Scientist: The target is an HK97 gp10 family phage protein from a marine sediment metagenome: MIPRNIMFRIANALRNELFFAFPVRGTDLKNSINVEPTEKGIVISMLEYGRYVEFGSNPHVIEPKDKKALKFEVGGETVIVKKVWHPGVRPTYFVRNTILNKLPGIIQRELAR

The starting design is a 90-residue minibinder: NEEDIEYVERVFEEPFPLDDGSLVLARITDRYANIPIYLEDEEIVKFEEDDTDMEKELKIAKKPNEKRNLKFTVTIDMTYITKEELEEMQ

Folding the sequences together gives this model.
Amino acid sequence: MIPRNIMFRIANALRNELFFAFPVRGTDLKNSINVEPTEKGIVISMLEYGRYVEFGSNPHVIEPKDKKALKFEVGGETVIVKKVWHPGVRPTYFVRNTILNKLPGIIQRELAR
Amino acid sequence: NEEDIEYVERVFEEPFPLDDGSLVLARITDRYANIPIYLEDEEIVKFEEDDTDMEKELKIAKKPNEKRNLKFTVTIDMTYITKEELEEMQ
Repeated sequence: MIPRNIMFRIANALRNELFFAFPVRGTDLKNSINVEPTEKGIVISMLEYGRYVEFGSNPHVIEPKDKKALKFEVGGETVIVKKVWHPGVRPTYFVRNTILNKLPGIIQRELAR
Repeated sequence: NEEDIEYVERVFEEPFPLDDGSLVLARITDRYANIPIYLEDEEIVKFEEDDTDMEKELKIAKKPNEKRNLKFTVTIDMTYITKEELEEMQ
């Protein structure tokens, strides 16, 4: 079983790798990325809408919940529409790829120290 | 009443031998909840002219009053084998 202090260092190193691998501009979602040790490994967390970065989204229609229209601001101009079609986005798999590509080396390095 | 919660288990099974013959196996369990694609009727979503499709999707999907977390659980399971045993497995 990996000691707690070593697991903590593994978690911190992976958090740094995820932070640098994060593929989108903006700070709120990126800054929500956290990695904490558990008894059996680690847990990676972020704000839930980060799922679209990892897994993408299918094409879909966005409609108002309780009102007749949506409001957007584009370049300082307000746009009001009844619905919007969104073509979806491709997954990045930045979490999966970071785990698969970086975690083994992190574990080896931290256990050797 | 939450929407369906999808649990995706991803298993990282490629063993990594250490210098002392120890083998590391990581198991990845992905957990996430569906996020509804609706805006509050009176909220204004601001797009910049150079926003990508992903950036627009994230601005729409962000909920200022809801703070749920997406979690990936990774199990790190140490298995100790000799170098000879590892070679026999391959």

How does it sit?

Colleague: Its helix lies against target Tyr49 and Tyr52, one strand pairs with the target backbone around Ile44, and another pairs at target Glu73. Its first strand reaches the target helix around Pro104. All structures and binding effects here are computed, not measured.

Scientist: Binder alanine 33 hydrogen-bonds through its backbone to target Glu48 and Arg51. Does alanine 33 to valine improve binding?

Colleague: No, predicted binding is about the same. Valine grazes target Phe55 and loses those bonds. The parent sequence, our best design so far, changes only when a mutant improves on it.

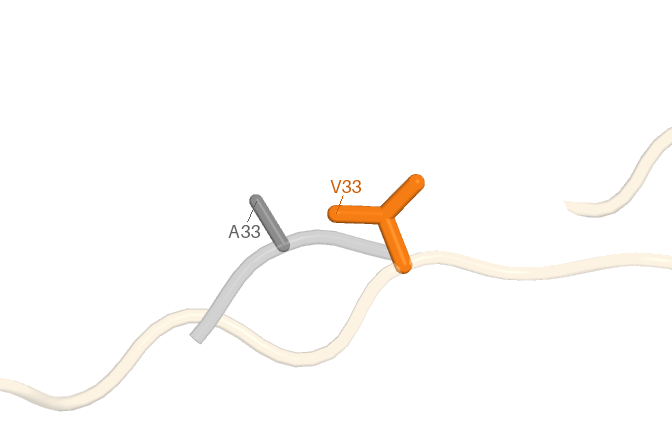
Alanine 33 (gray) to valine (orange), with the old binder overlaid on the new pose and no target residue (otherwise blue) near enough to draw. These views use one predicted model apiece and draw its polar contacts as dashes; the description keeps to bonds found in a majority of the models.

Scientist: Binder glutamate 57, in the helix, touches target Tyr52 and Val89 and hydrogen-bonds to Ser57 and His86. Does glutamate 57 to tyrosine compromise binding?

Colleague: No, it is predicted to match the parent sequence. The ring keeps those neighbours and bonds to target Ser57 and His60, perhaps an even exchange of polar contacts.

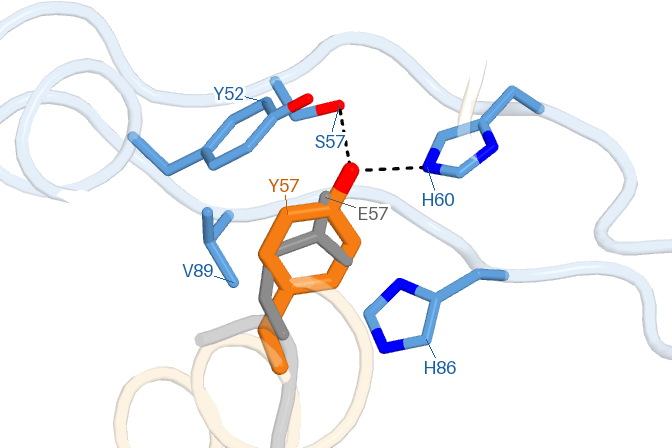
Glutamate 57 to tyrosine, with target Tyr52, Ser57, His60, His86 and Val89.

Scientist: Binder arginine 68 has a salt bridge and backbone bond with target Glu48. Does arginine 68 to tyrosine damage the interface?

Colleague: No, binding is expected to hold. The backbone bond and packing survive, suggesting the salt bridge is dispensable.

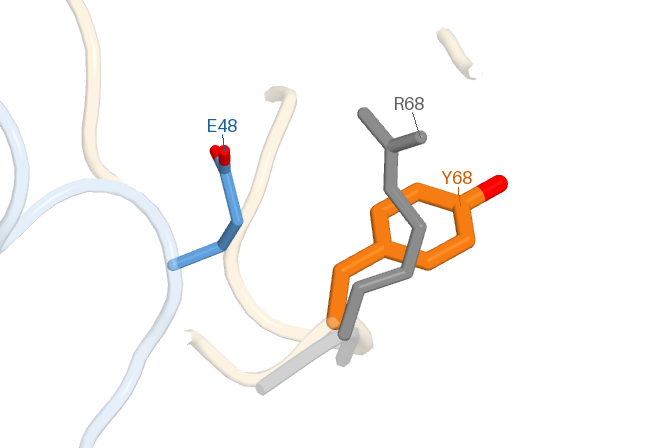
Arginine 68 to tyrosine, with target Glu48.

Scientist: Binder leucine 18, on the first strand, rests against target Gln108. Where does leucine 18 to alanine land?

Colleague: On par, in the prediction. Alanine has no lasting target contact, so that touch probably contributes little.

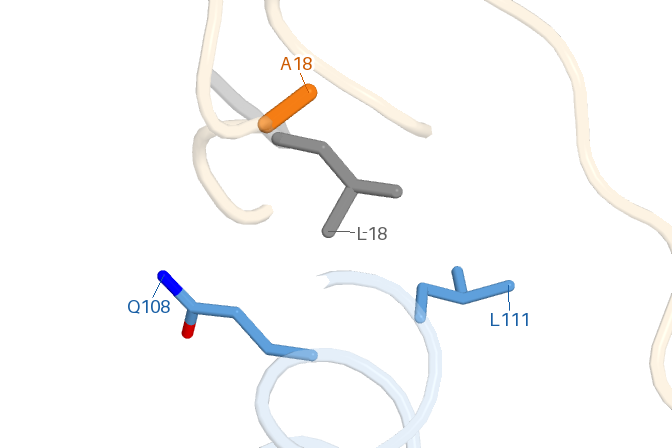
Leucine 18 to alanine, with target Gln108 and Leu111.

Scientist: In the binder helix, methionine 54 nestles among target Val24, Tyr52, Val53 and Val89. Does the methionine 54 to tyrosine mutant bind less well?

Colleague: Yes, less well, as modelled. Tyrosine reaches target Arg90 and Thr92 but leaves Tyr52 and Val53, while binder Leu58 loses target Val24. A rigid ring seems to fit this hydrophobic patch less well than flexible methionine, despite a new hydrogen bond to the target backbone.

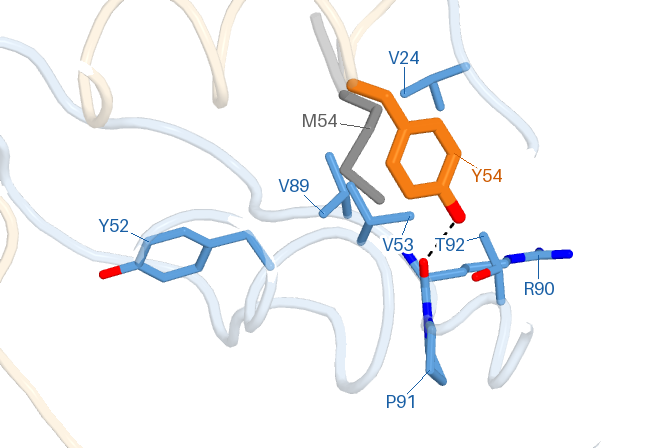
Methionine 54 to tyrosine, with target Val24, Tyr52, Val53, Val89, Arg90 and Thr92.

Scientist: Binder asparagine 65, also helical, has no consistent target contact. Does asparagine 65 to methionine make a weaker or stronger partner?

Colleague: Stronger, the prediction suggests, and this becomes the parent sequence. Methionine lies against target Glu48, Tyr49, Arg51 and Tyr52. Its longer, nonpolar side chain probably covers aromatic surface that asparagine leaves unused.

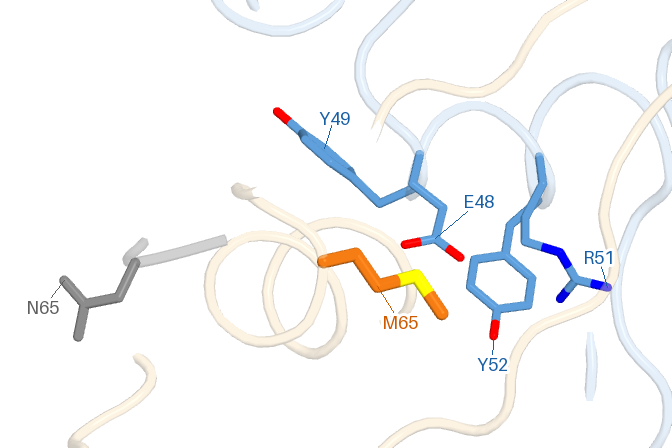
Asparagine 65 to methionine, with the old binder overlaid on the new pose beside target Glu48, Tyr49, Arg51 and Tyr52.

Scientist: A helical turn away, binder lysine 62 forms a salt bridge with target Asp28 and leans on Tyr49. Does lysine 62 to asparagine improve binding?

Colleague: No, predicted binding is far worse. Asparagine keeps target Tyr49 but loses Asp28, and binder Met65 slips off target Tyr49 and Tyr52. Lysine's charge and reach may anchor this part of the helix.

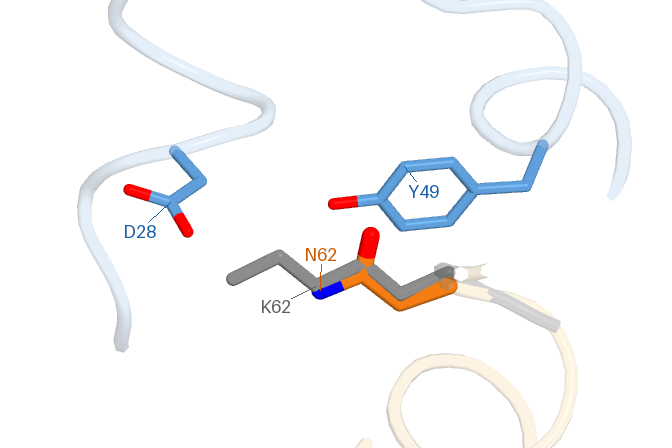
Lysine 62 to asparagine, with target Asp28 and Tyr49.

Scientist: Binder glutamate 43, in a loop, only brushes target Lys71. Does glutamate 43 to aspartate compromise binding?

Colleague: No, computed binding matches the parent sequence. Aspartate keeps the charge and the same marginal contact.

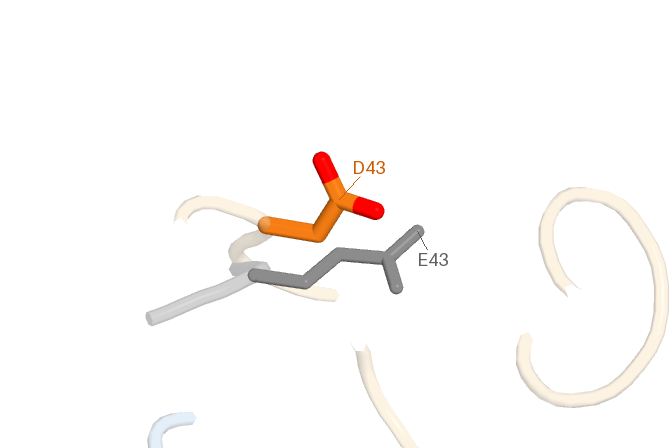
Glutamate 43 to aspartate, with no target residue near enough to draw.

Scientist: Binder glutamate 57 now touches target Tyr52 and His86 and hydrogen-bonds to Ser57 and His60. Can you tell me whether glutamate 57 to leucine damages the interface?

Colleague: It doesn't: predicted binding benefits greatly, and the mutation joins Met65 in the parent sequence. Leucine keeps target Tyr52 and His86 without the hydrogen bonds. Since tyrosine also removes the charge but brings no gain, the site may prefer a compact, wholly nonpolar side chain. Distant changes could contribute too, including a new salt bridge from binder Asp30 to target Arg96.

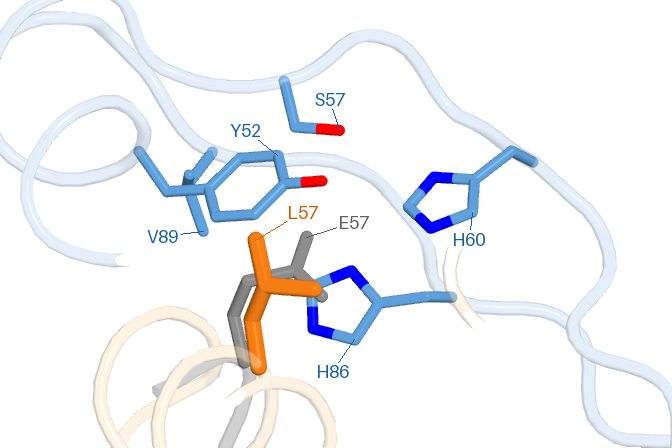
Glutamate 57 to leucine, with target Tyr52, Ser57, His60, His86 and Val89.

Scientist: Binder isoleucine 44, in a loop, touches target Lys71. Where does isoleucine 44 to valine land?

Colleague: Level with the parent sequence, as modelled. Valine meets target Lys71 and Phe72, so the smaller branched side chain seems sufficient.

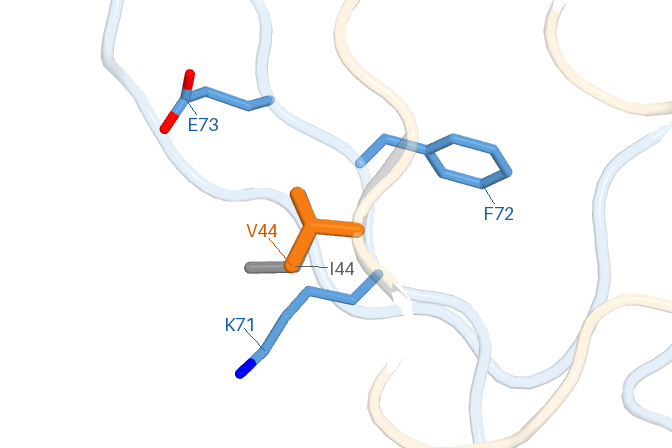
Isoleucine 44 to valine, with target Lys71, Phe72 and Glu73.

Scientist: On the second strand, binder aspartate 30 touches target Phe55 and pairs with Arg96. Does aspartate 30 to glutamate weaken binding?

Colleague: No, the mutant is predicted to bind just as well. Those contacts persist, though the longer acid approaches target Glu54, whose like charge may offset any benefit.

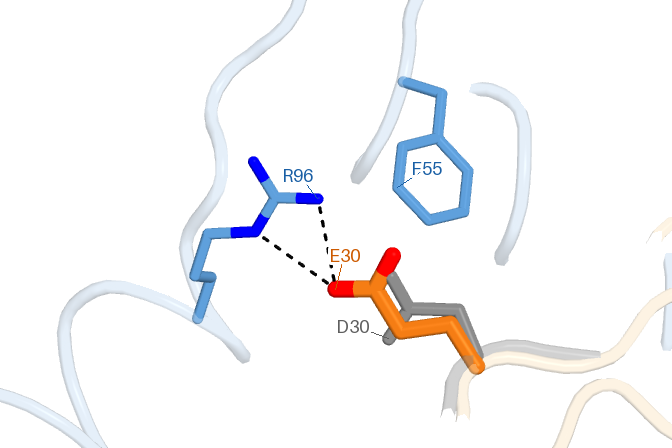
Aspartate 30 to glutamate, with target Phe55 and Arg96.

Scientist: Binder glutamate 66, late in the helix, lies against target Leu47 and Tyr49. Is the glutamate 66 to aspartate mutant a weaker or stronger partner?

Colleague: Far weaker, by prediction. Aspartate scarcely reaches target Leu47 and loses Tyr49, while binder Leu70 shifts its backbone pairing from target Glu48 to Met46. With charge unchanged, side-chain length probably matters here.

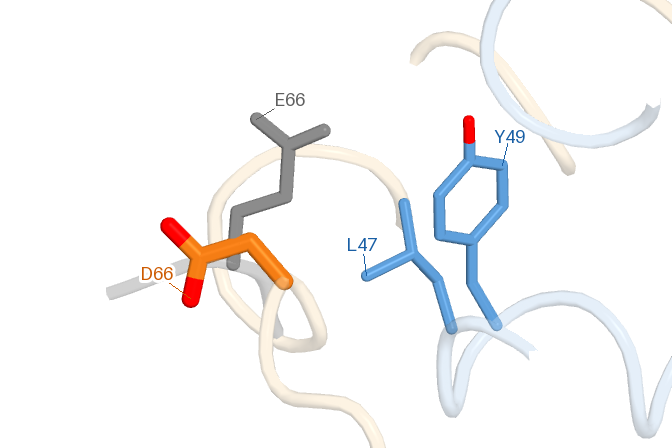
Glutamate 66 to aspartate, with target Leu47 and Tyr49.

Scientist: Binder tyrosine 38, in a loop, rests on target Lys65. Does tyrosine 38 to glutamate improve binding?

Colleague: No, computed binding is about the same. Despite its opposite charge, glutamate only skims that lysine, and the ring seems expendable.

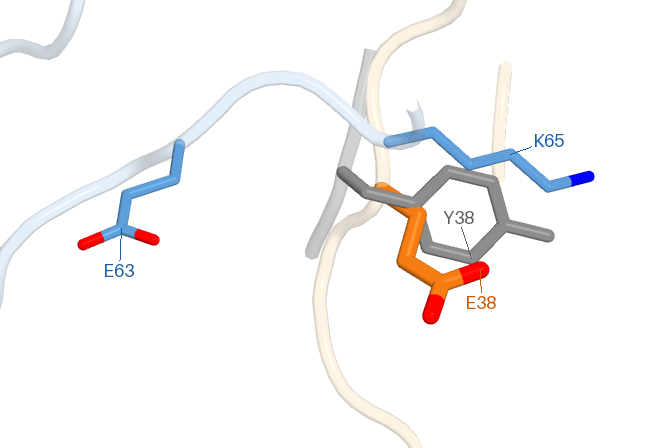
Tyrosine 38 to glutamate, with target Glu63 and Lys65.

Scientist: Nearby, binder glutamate 40 forms a salt bridge with target Lys65. Does glutamate 40 to aspartate compromise binding?

Colleague: No, it is expected to match the parent sequence. The shorter acid has no stable target contact, suggesting this bridge adds little.

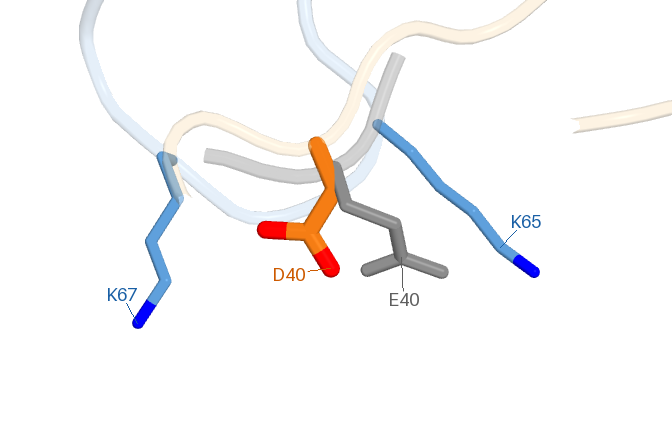
Glutamate 40 to aspartate, with target Lys65 and Lys67.

Scientist: On the fourth strand, binder methionine 78 touches target Met7, Gly41, Ile42 and Ile107, with a backbone bond to Lys40. Does methionine 78 to leucine damage the interface?

Colleague: No, modelled binding holds. Leucine retains target Met7, Ile107 and the backbone bond, which apparently suffice.

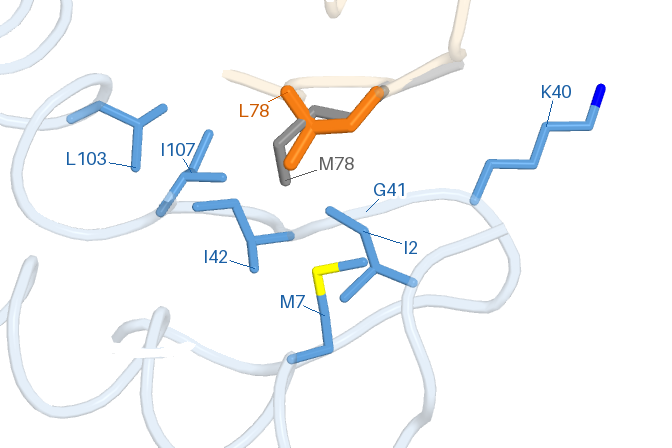
Methionine 78 to leucine, with target Met7, Lys40, Gly41, Ile42 and Ile107.

Scientist: Binder phenylalanine 16, on the first strand, sits against target Leu103, Pro104 and Ile107. Where does phenylalanine 16 to tyrosine land?

Colleague: Below the parent sequence in predicted binding. Of those contacts, only target Pro104 remains. The added hydroxyl is probably unwelcome on this nonpolar surface.

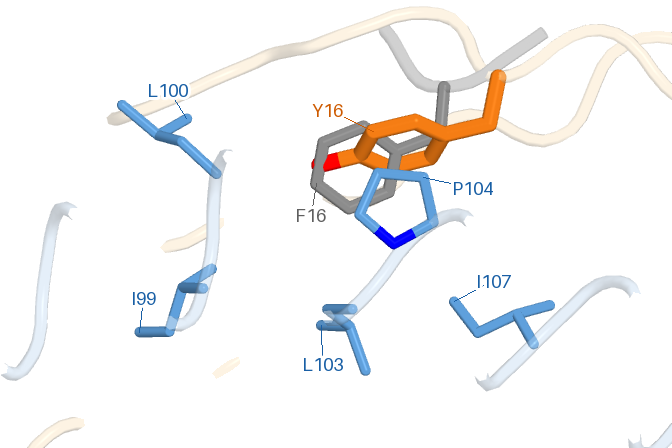
Phenylalanine 16 to tyrosine, with target Ile99, Leu100, Leu103, Pro104 and Ile107.

Scientist: Binder aspartate 19, in a loop, touches target Gln108 and bonds to it through the backbone. Does aspartate 19 to lysine weaken binding?

Colleague: No, it is computed to bind just as well. Lysine keeps these interactions, plausibly because neither depends on side-chain charge.

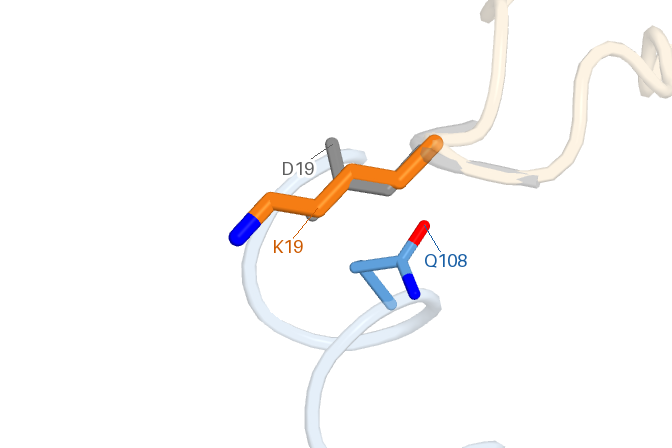
Aspartate 19 to lysine, with target Gln108.

Scientist: Binder glutamate 40 still pairs with target Lys65. Does glutamate 40 to lysine make a weaker or stronger partner?

Colleague: Apparently neither, in the prediction. Lysine finds no lasting contact. As with aspartate, losing the bridge seems cheap, perhaps because water competes for these charges.

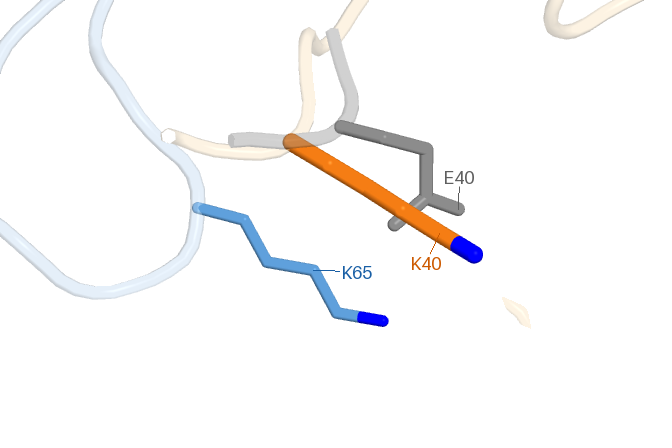
Glutamate 40 to lysine, with target Lys65.

Scientist: Binder glutamate 14, on the first strand, touches target Leu100. Does glutamate 14 to methionine improve binding?

Colleague: No, predicted binding is about the same. Methionine adds target Pro104, but binder Phe16 loses target Leu103, so the changes may cancel.

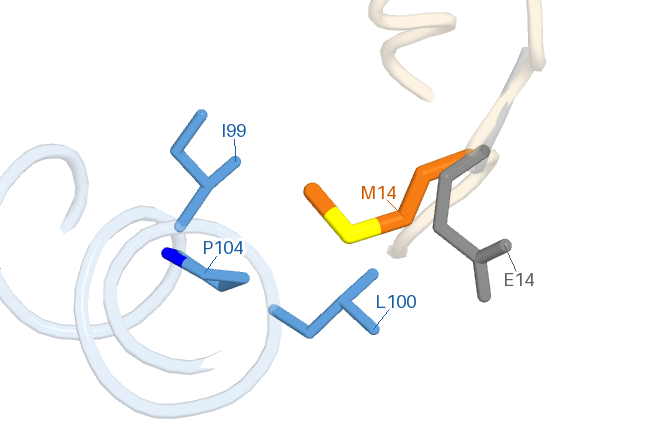
Glutamate 14 to methionine, with target Ile99, Leu100 and Pro104.

Scientist: Which design comes out best overall?

Colleague: The one carrying asparagine 65 to methionine and glutamate 57 to leucine. It is predicted to bind far better than the start, with a confidently modelled interface: NEEDIEYVERVFEEPFPLDDGSLVLARITDRYANIPIYLEDEEIVKFEEDDTDMEKLLKIAKKPMEKRNLKFTVTIDMTYITKEELEEMQ

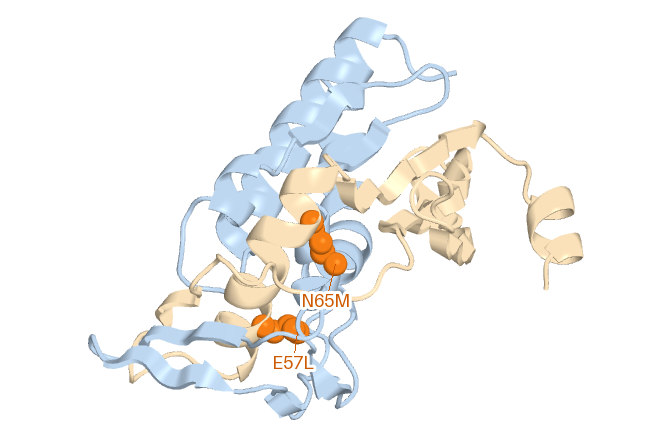
The final complex, with the target pale blue, the binder pale orange, and binder Leu57 and Met65 as orange spheres.

Scientist: What does this target want from a binder?

Colleague: The predictions favor a helix that fits nonpolar side chains around target Tyr49 and Tyr52: flexible methionines at binder positions 54 and 65, and compact leucine at 57. They also favor reach, with binder Lys62 meeting target Asp28 and binder Glu66 lying against target Leu47 and Tyr49. Beyond the helix, binder Phe16 covers the hydrophobic patch around target Leu103, while strands pair with the target backbone along Lys40 to Met46 and at Lys71 and Glu73.

They argue against tyrosine at binder positions 16 and 54, asparagine at 62, and shortening 66 to aspartate, although the changes at 16 and 66 look conservative. Charge changes at binder positions 14, 19, 38, 40 and 68 make little predicted difference, so side-chain fit at the helix and Phe16 deserves attention first.